Side-chain preferences of a nanobody designed against Moritella BolA

The target was BolA, a DNA-binding transcriptional regulator from Moritella. Its binding site combined a helical surface, carrying both hydrophobic and polar side chains, with a neighbouring strand whose backbone was open to hydrogen bonding.

Target sequence: MSLGNDIKQQLLASFDIQHLDVICDSHKHNVPPGTEIHFSVVIVTAEFEGKMLIARHRMVNTALVAQFEAGIHALSIHAYTPEQWAKKNDQDQKVPTSPDCLG

Starting nanobody sequence: QVQLVETGGGLVQPGGSLRLSCTASGFTFSDGYMYWVRQAPGKGLEWLSEIDFEDGFISYADSVKGRFTISRDNAKNTLYLQMNSLQPDDTAVYFCAKVDSYTIYRGRLDEYWGQGTQVTVSS

Folding the sequences together gives this model.
Amino acid sequence: MSLGNDIKQQLLASFDIQHLDVICDSHKHNVPPGTEIHFSVVIVTAEFEGKMLIARHRMVNTALVAQFEAGIHALSIHAYTPEQWAKKNDQDQKVPTSPDCLG
Amino acid sequence: QVQLVETGGGLVQPGGSLRLSCTASGFTFSDGYMYWVRQAPGKGLEWLSEIDFEDGFISYADSVKGRFTISRDNAKNTLYLQMNSLQPDDTAVYFCAKVDSYTIYRGRLDEYWGQGTQVTVSS
Repeated sequence: MSLGNDIKQQLLASFDIQHLDVICDSHKHNVPPGTEIHFSVVIVTAEFEGKMLIARHRMVNTALVAQFEAGIHALSIHAYTPEQWAKKNDQDQKVPTSPDCLG
Repeated sequence: QVQLVETGGGLVQPGGSLRLSCTASGFTFSDGYMYWVRQAPGKGLEWLSEIDFEDGFISYADSVKGRFTISRDNAKNTLYLQMNSLQPDDTAVYFCAKVDSYTIYRGRLDEYWGQGTQVTVSS
């Protein structure tokens, strides 16, 4: 049972998601001393249509309040509509690494 | 050390144009995203336009689509808002804001604001 899986399950429960990646990346960053948990999220939902990025980020932050209390120190959020995601990238080419920085 | 400064406001007649500038210092300008908001007298903040520096996506509020254009000059660390076809309802203090990364630390998203520049549209 990982915090990364908890993040994933909470986001799936909070949004009607078309694509979701949750990546533990603390070991891939030059994190300050005392920072133990760093995650990145790519989240794609039509619920972001008509919303500016600050609003999308607040929606994700609000959805994950319990996970922040449970141990997330930093969360990088990449929030797209399905149309934006289609323009940006072929998402099936990105393979997340296994989480190994759970605290 | 970190600072956003808006310039370019002023008095303009209805139908006129202005270009606002927002100059950033103390940031890596091309990280994160920036946006324009305004506050008309006696009203709350209204988000107008944003640019995402990572992906290049731009969005506009319906109230300003087709009249306002956001753009940037990375060499000058400056964000612009070109405002055309101005009407009295566009009278407001205009602010730029920056979020310098996509990262939320301890449940808080850090954003920075300029001091604002007054735009007055009056015949």

All structures and changes in binding described here were computed predictions, not experimental observations. Residues are numbered sequentially along each chain, without an antibody numbering scheme. Target residues are always marked as such, and all others belong to the nanobody.

In the starting model, CDR3 ran along the strand, where Tyr102, Ile104 and Arg106 formed backbone hydrogen bonds with target Ile77, Leu75 and His73, respectively. Tyr33, Tyr35, Trp47 and Glu50 gathered around the hydrophobic patch of target Met52, Leu53 and Ile54. Salt bridges joined Asp55 to target Lys88 and Glu111 to target Arg58.

Trial 1, p.Asp55Glu/p.Thr103Leu, was predicted to weaken binding greatly. Asp55 in CDR2 had engaged target Tyr80 and Lys88, while Thr103 in CDR3 had hydrogen-bonded to target Ser76. A leucine side chain cannot make that bond, but the complex could not be modelled reliably, so the cause remained uncertain.

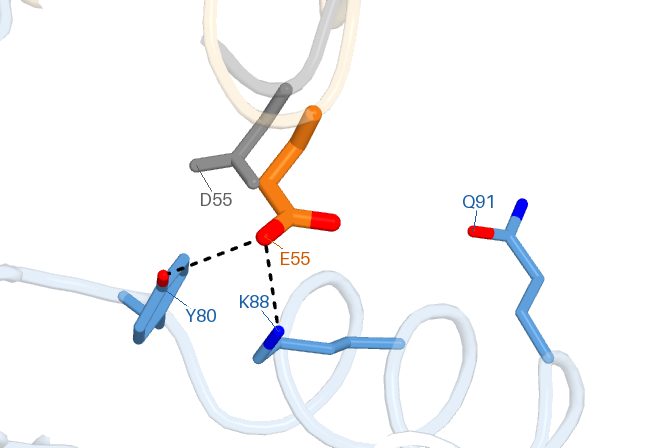
The p.Asp55Glu edit, with the old side chain in gray, the new one in orange, and target Tyr80, Lys88 and Gln91 in blue. Only one of the repeated predictions is pictured each time, with dashes for its possible hydrogen bonds; the discussion ignores those that don't recur across predictions.

In trial 2, p.Asp55Glu/p.Ile104Phe left predicted binding about the same. Glu55 reproduced the contacts of aspartate. Phe104 still rested against target Asn61, Phe68 and Ile77 and also reached target His57. Elsewhere, Tyr102 gained contact with target Leu53 and Leu109 lost target Ile54. The ring apparently fitted without a net benefit, and the starting design was retained.

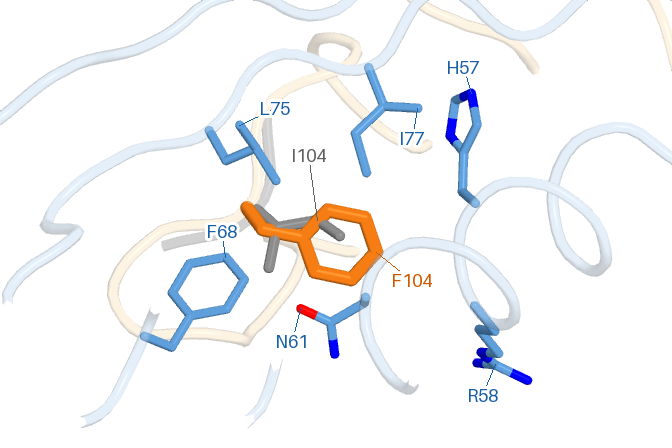
The p.Ile104Phe edit among target His57, Asn61, Phe68 and Ile77.

Trial 3, p.Tyr33Ile/p.Gly107Tyr, gave a far poorer predicted binder. Tyr33 in CDR1 had covered target Leu53, Ile54 and His57 and hydrogen-bonded to the histidine, while the backbone of Gly107 had bonded to target Asn61. Either losing the tyrosine or crowding CDR3 could have been responsible, but no dependable structure emerged to distinguish them.

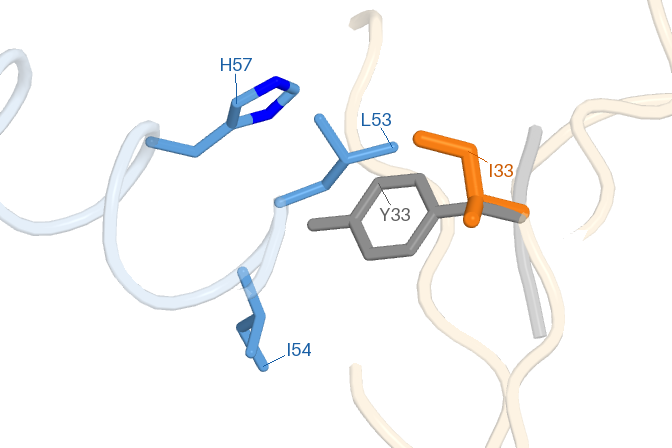
The p.Tyr33Ile edit beside target Leu53, Ile54 and His57.

With p.Asp55Glu/p.Gly107Asp in trial 4, predicted binding was essentially unchanged, and neither edit was kept. Glu55 preserved the hydrogen bond to target Tyr80 and the salt bridge to target Lys88. Asp107 made no lasting contact, which suggested that the glycine's bond to target Asn61 was dispensable, or was offset by new packing of Tyr102 against target Leu53 and Ile77.

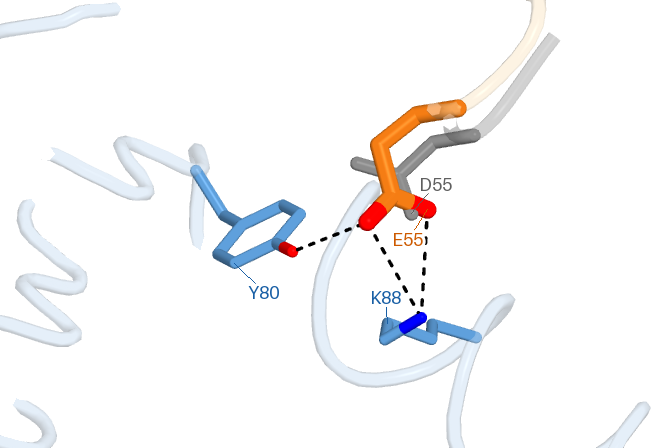
The p.Asp55Glu edit with target Tyr80 and Lys88.

Trial 5, p.Tyr33Met/p.Tyr102His, was inferior by the score. Met33 stayed against target Leu53 and His57 but lost the hydrogen bond and the contact with target Ile54. His102 kept only its backbone bond to target Ile77, giving up the tyrosine's packing against target His57 and His78. Asp55 also parted from target Tyr80. Replacing both large rings at once probably left the site less well covered.

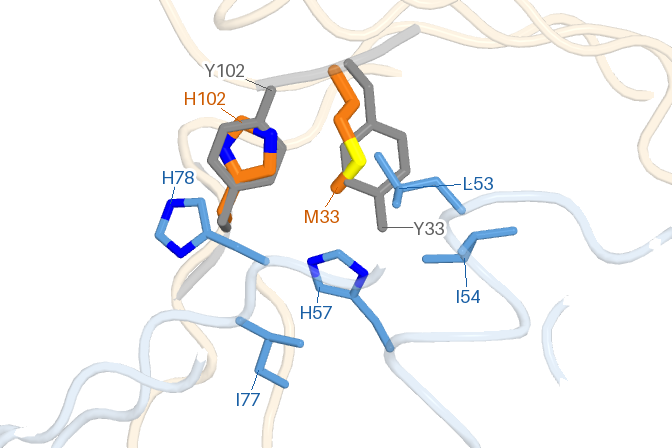
The p.Tyr33Met/p.Tyr102His edits near target Leu53, Ile54, His57, Ile77 and His78.

In trial 6, p.Tyr102His/p.Ile104Leu was predicted to strengthen binding, and the variant became the best design so far. Both residues kept their backbone bonds to the strand. His102 touched target His57 but no longer target His78, and Leu104 met the same partners as isoleucine. Between them, Thr103 gained packing against target Ser76. Leucine branches farther from the backbone and may have let this segment settle better, although neither edit was tested alone.

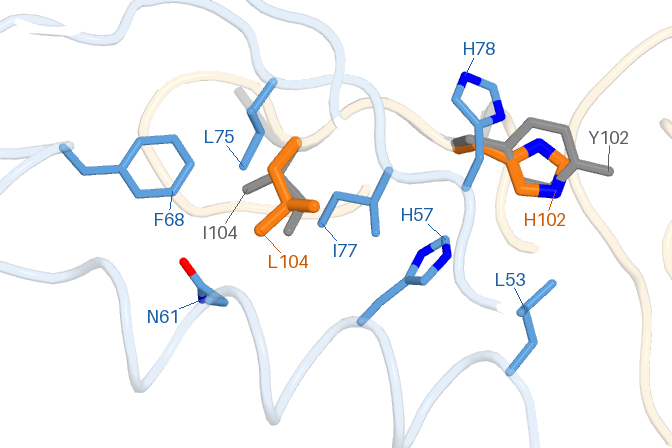
The p.Tyr102His/p.Ile104Leu edits with target His57, Asn61, Phe68, Ile77 and His78.

Predicted binding was much weaker after p.His102Trp/p.Gly107His in trial 7. His102 had lain against target His57, and Gly107 had approached target Asn61 through its backbone. Both replacements added bulk where CDR3 ran close to the target, so crowding was plausible, but the model could not place the nanobody with confidence.

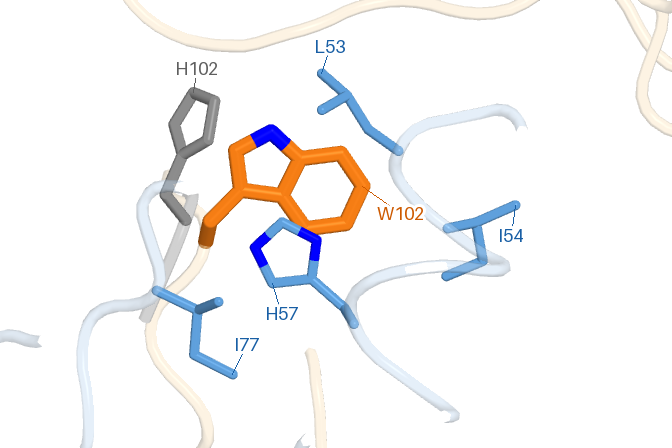
The p.His102Trp edit beside target Leu53, Ile54, His57 and Ile77.

Trial 8, p.Glu50Asp/p.Phe57Leu, produced a poorer predicted binder. In CDR2, the shorter Asp50 still bonded to the backbone of target Leu53 but no longer reached target Met52. Leu57 touched target Tyr80 and Gln84, as phenylalanine had. The reduced reach of the acid, the loss of a flat aromatic face, or both may have accounted for the decline.

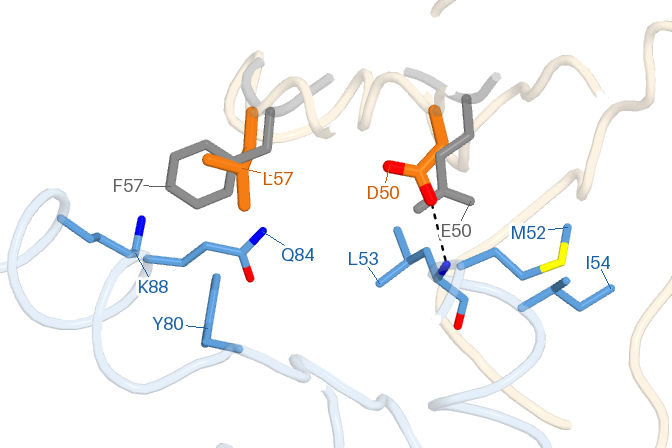
The p.Glu50Asp/p.Phe57Leu edits with target Met52, Leu53, Tyr80 and Gln84.

In trial 9, p.His102Tyr/p.Tyr105His was markedly inferior by the score. The restored Tyr102 regained target His78, while Thr103 lost its packing against target Ser76. Tyr105 had rested on target Ala74, whereas His105 only grazed that residue and target His73. A small alanine side chain may need a large partner to cover it, although the reversion at position 102 could also have contributed.

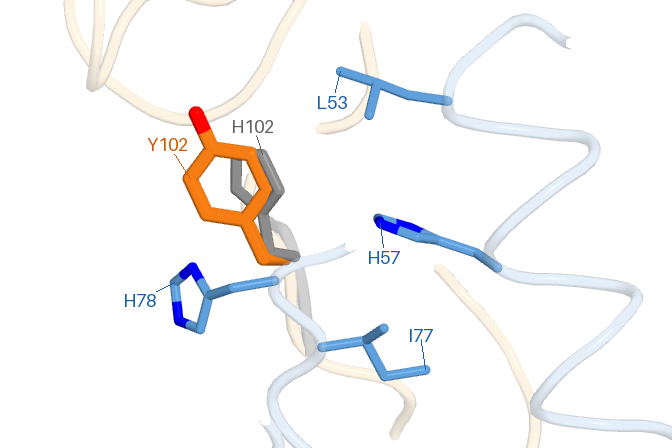
The p.His102Tyr edit near target Leu53, His57, Ile77 and His78.

Trial 10, p.Ser30Thr/p.Asp31Thr, gave a better predicted binder, and both threonines were carried forward. Neither CDR1 position made a persistent contact with the target before or after the change, so the contacts did not explain the gain. An indirect effect of loop shape or of removing a negative charge was possible.

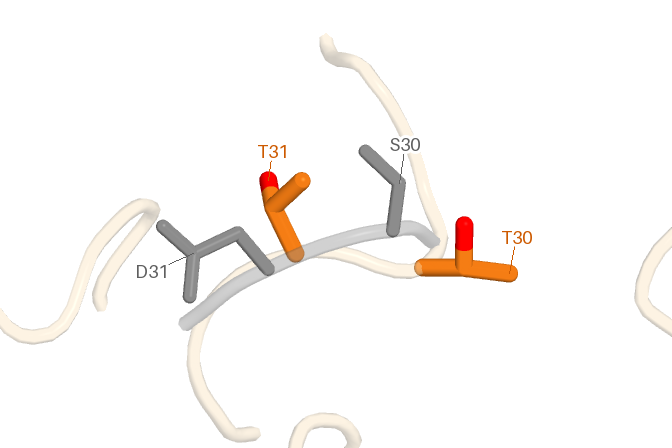
The p.Ser30Thr/p.Asp31Thr edits, with no target residue near enough to be drawn.

The edits of trial 11, p.Asp55Glu/p.Tyr105His, were predicted to weaken binding. Asp55 by then made only a hydrogen bond to target Tyr80, and glutamate added packing on that ring and a salt bridge to target Lys88. His105, however, again made only marginal contact with target Ala74. Since position 55 gained interactions, the loss of Tyr105 was the likelier cause.

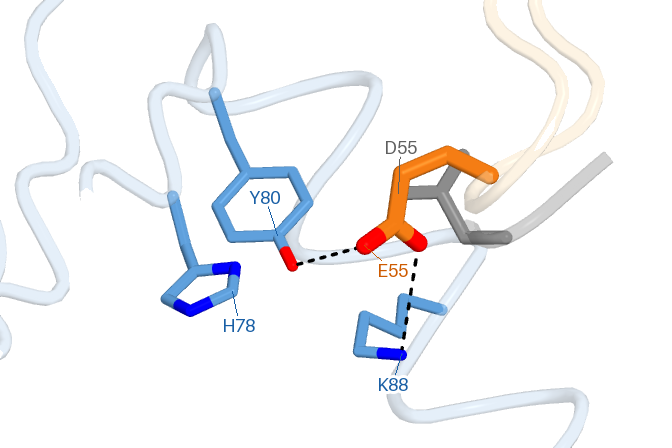
The p.Asp55Glu edit beside target His78, Tyr80 and Lys88.

Predicted binding was weaker with p.Phe57Pro/p.Glu111Asp in trial 12. Phe57 had spanned target Tyr80, Gln84 and Lys87, of which proline retained only the glutamine. Glu111 in CDR3 had touched target Ile54 and paired with target Arg58, but aspartate scarcely reached either. The same charge on a shorter side chain was apparently insufficient to hold the salt bridge.

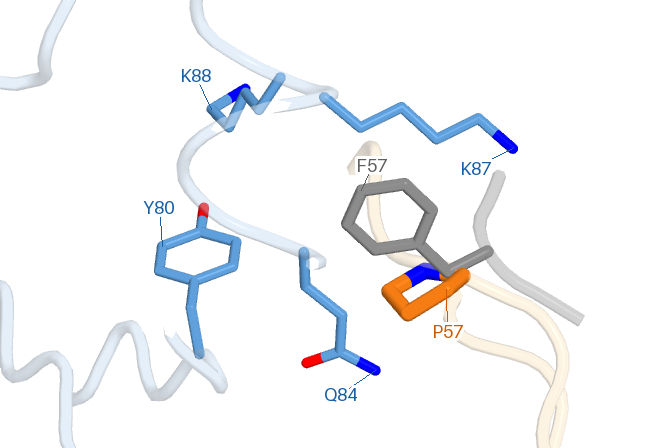
The p.Phe57Pro edit with target Tyr80, Gln84, Lys87 and Lys88.

Trial 13, p.Tyr35Arg/p.Leu109Ile, was about level by the score and was not adopted. Arg35 gave up the tyrosine's packing against target Met52 and Ile54 and brought a positive charge close to target Arg58, whose salt bridge with Glu111 disappeared. Ile109 kept the leucine's contacts with target Ile54 and His57 and added target Arg58, which may have compensated.

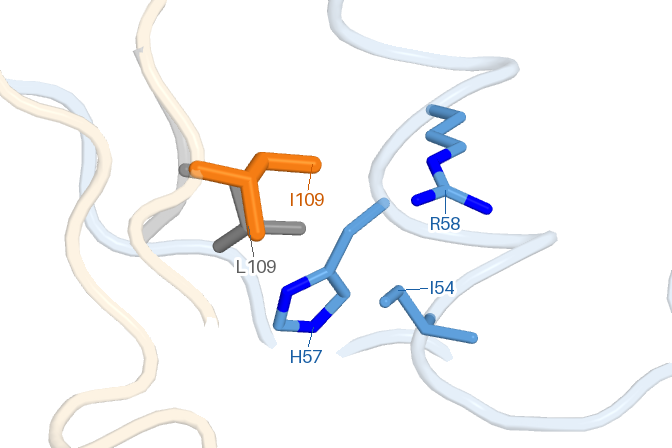
The p.Leu109Ile edit against target Ile54, His57 and Arg58.

In trial 14, p.Leu104Val/p.Gly107Leu yielded a much poorer predicted binder. Val104 kept the backbone bond to target Leu75 but fell short of target Ile77. Leu107 exchanged the glycine's hydrogen bond for packing against target Asn61 and Phe68. That added hydrophobic contact may have crowded the loop, or simply failed to make up for the smaller residue at position 104.

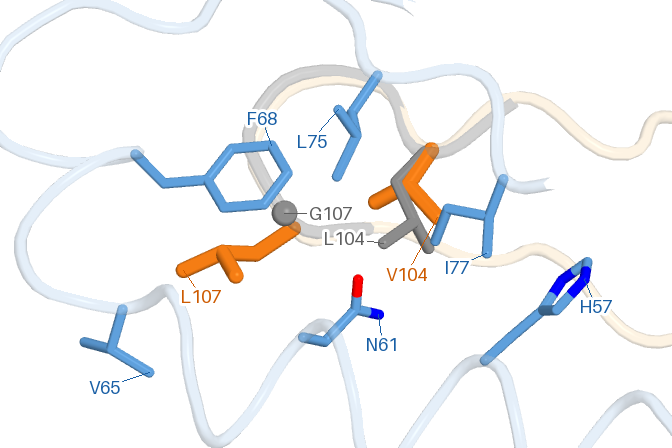
The p.Leu104Val/p.Gly107Leu edits near target Asn61, Phe68, Leu75 and Ile77.

Trial 15, p.Leu104Ile/p.Tyr105Ser, was inferior by the score to the best design so far. Ile104 retained the partners of leucine and added target His57, but Ser105 barely reached target Ala74, and Thr103 no longer packed against target Ser76. The result was consistent with a need for a large ring at position 105, with a possible further cost from isoleucine.

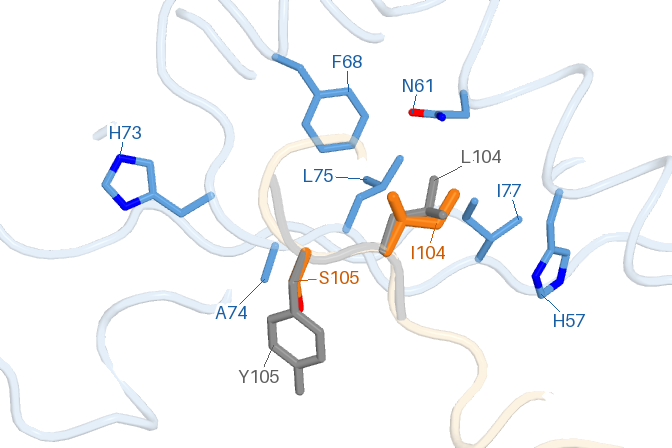
The p.Leu104Ile/p.Tyr105Ser edits with target Asn61, Phe68, His73, Ala74 and Ile77.

In trial 16, p.Thr103Ile/p.Leu104Phe was predicted to weaken binding. Ile103 remained against target Ala74 and Ser76 but lost the hydrogen bond to the serine and the contact with target Leu75. Phe104 kept the existing contacts and again reached target His57. Because phenylalanine had been tolerated in trial 2, the missing threonine hydroxyl was a reasonable suspect, though that earlier comparison had been with isoleucine rather than leucine.

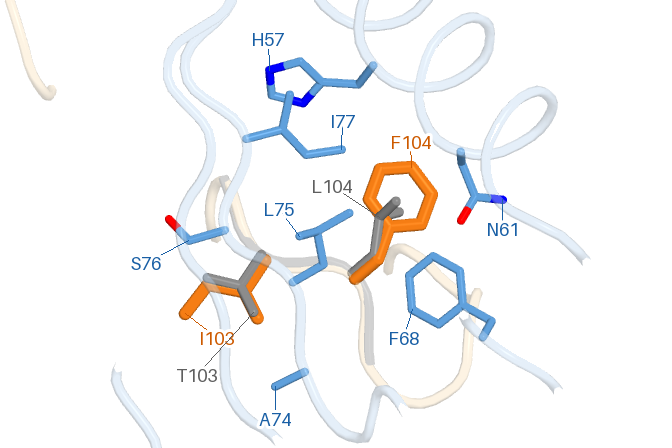
The p.Thr103Ile/p.Leu104Phe edits beside target His57, Phe68, Ala74, Leu75 and Ser76.

After p.Phe57Leu/p.Val99Trp in trial 17, predicted binding was far weaker. Phe57 had lain against target Tyr80, Gln84 and Lys87, whereas Val99, at the base of CDR3, had only brushed target Ile54. No reliable arrangement was found for the variant. Leu57 had still allowed a modelled complex in trial 8, so lack of room for tryptophan was a plausible explanation.

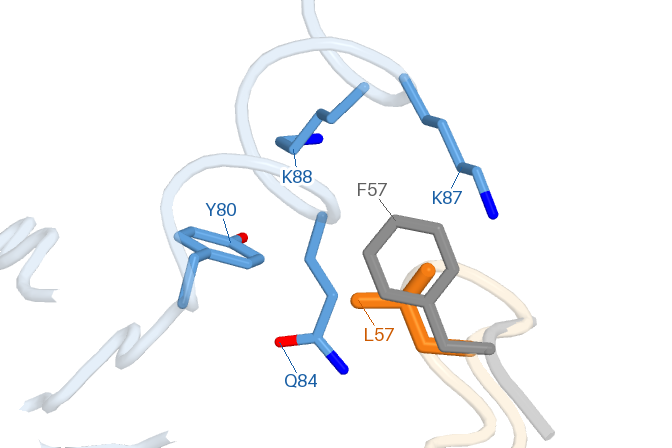
The p.Phe57Leu edit near target Tyr80, Gln84, Lys87 and Lys88.

Trial 18, p.Asp55Glu/p.Asp100Leu, was superior by the score and became the best design so far. The longer Glu55 kept the hydrogen bond to target Tyr80, packed against its ring and formed a salt bridge with target Lys88. Glu50 gained a bond to the backbone of target Ile54, although Tyr35 and Trp47 lost target Met52 and Glu54 lost its bond to target His78. Position 100 had no steady contact as either residue. As no earlier pair containing Glu55 had improved the design, Leu100 may have helped indirectly through the charge or shape of CDR3.

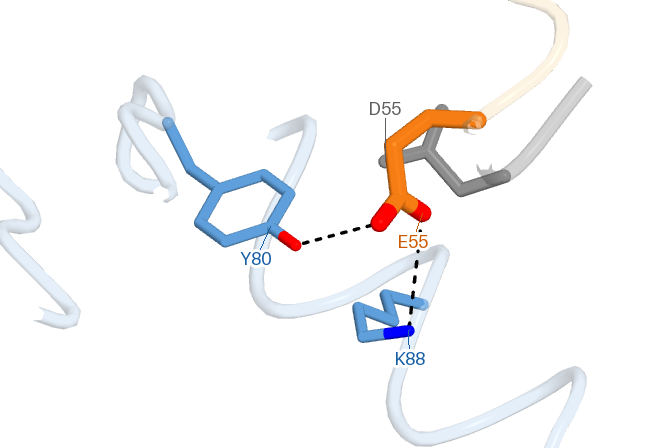
The p.Asp55Glu edit alongside target Tyr80 and Lys88.

In trial 19, p.His102Glu/p.Leu104Ile was predicted to weaken binding greatly. Glu102 still touched target His57, Ile104 still met target Asn61, Phe68 and Ile77, and both backbone bonds survived. The contacts therefore did not explain the loss. Partly burying a carboxylate without a salt bridge may have been costly, as may the altered branching at position 104.

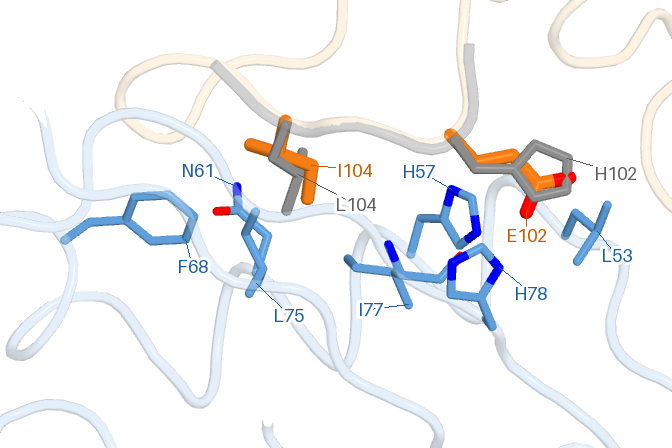
The p.His102Glu/p.Leu104Ile edits among target His57, Asn61, Phe68, Leu75 and Ile77.

The best design overall was that of trial 18, which carried p.Ser30Thr/p.Asp31Thr/p.Asp55Glu/p.Asp100Leu/p.Tyr102His/p.Ile104Leu. It was a far better predicted binder than the starting nanobody, and its interface was modelled with confidence.

Final nanobody sequence: QVQLVETGGGLVQPGGSLRLSCTASGFTFTTGYMYWVRQAPGKGLEWLSEIDFEEGFISYADSVKGRFTISRDNAKNTLYLQMNSLQPDDTAVYFCAKVLSHTLYRGRLDEYWGQGTQVTVSS

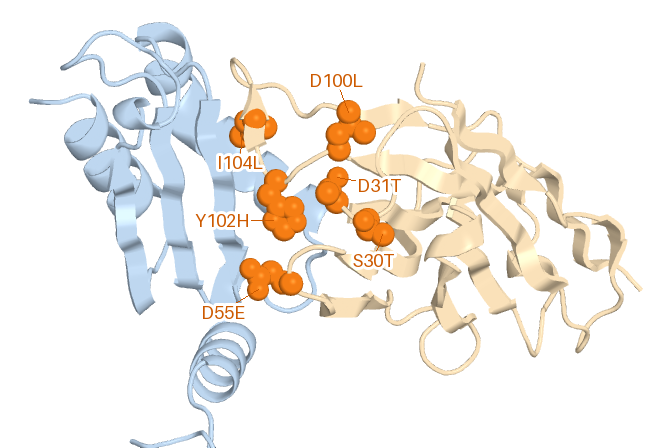
The whole final complex, with the target in pale blue, the nanobody in pale orange and the side chains that differ from the start as orange spheres.

Because the edits came in pairs, preferences at single positions remained inferences. The predictions favored a CDR3 bonded through its backbone to target His73, Leu75 and Ile77. Along it, they favored histidine at 102 against target His57, threonine at 103 for its hydrogen bond to target Ser76, leucine at 104 between target Asn61, Phe68 and Ile77, tyrosine at 105 over target Ala74, and little bulk at 107. Around this core, the favored design used aromatic residues at 33, against target Leu53, Ile54 and His57, and at 57, against target Tyr80. Glutamates at 50, 55 and 111 had the length to reach target Met52, Lys88 and Arg58, respectively. Threonines at 30 and 31 and leucine at 100 accompanied gains without steady contact with the target. The predictions disfavored pairs of edits that put bulky residues at 99 or 107, tryptophan or glutamate at 102, nonpolar residues at 103, smaller side chains at 33, 57, 104 or 105, or shorter acids at 50 or 111.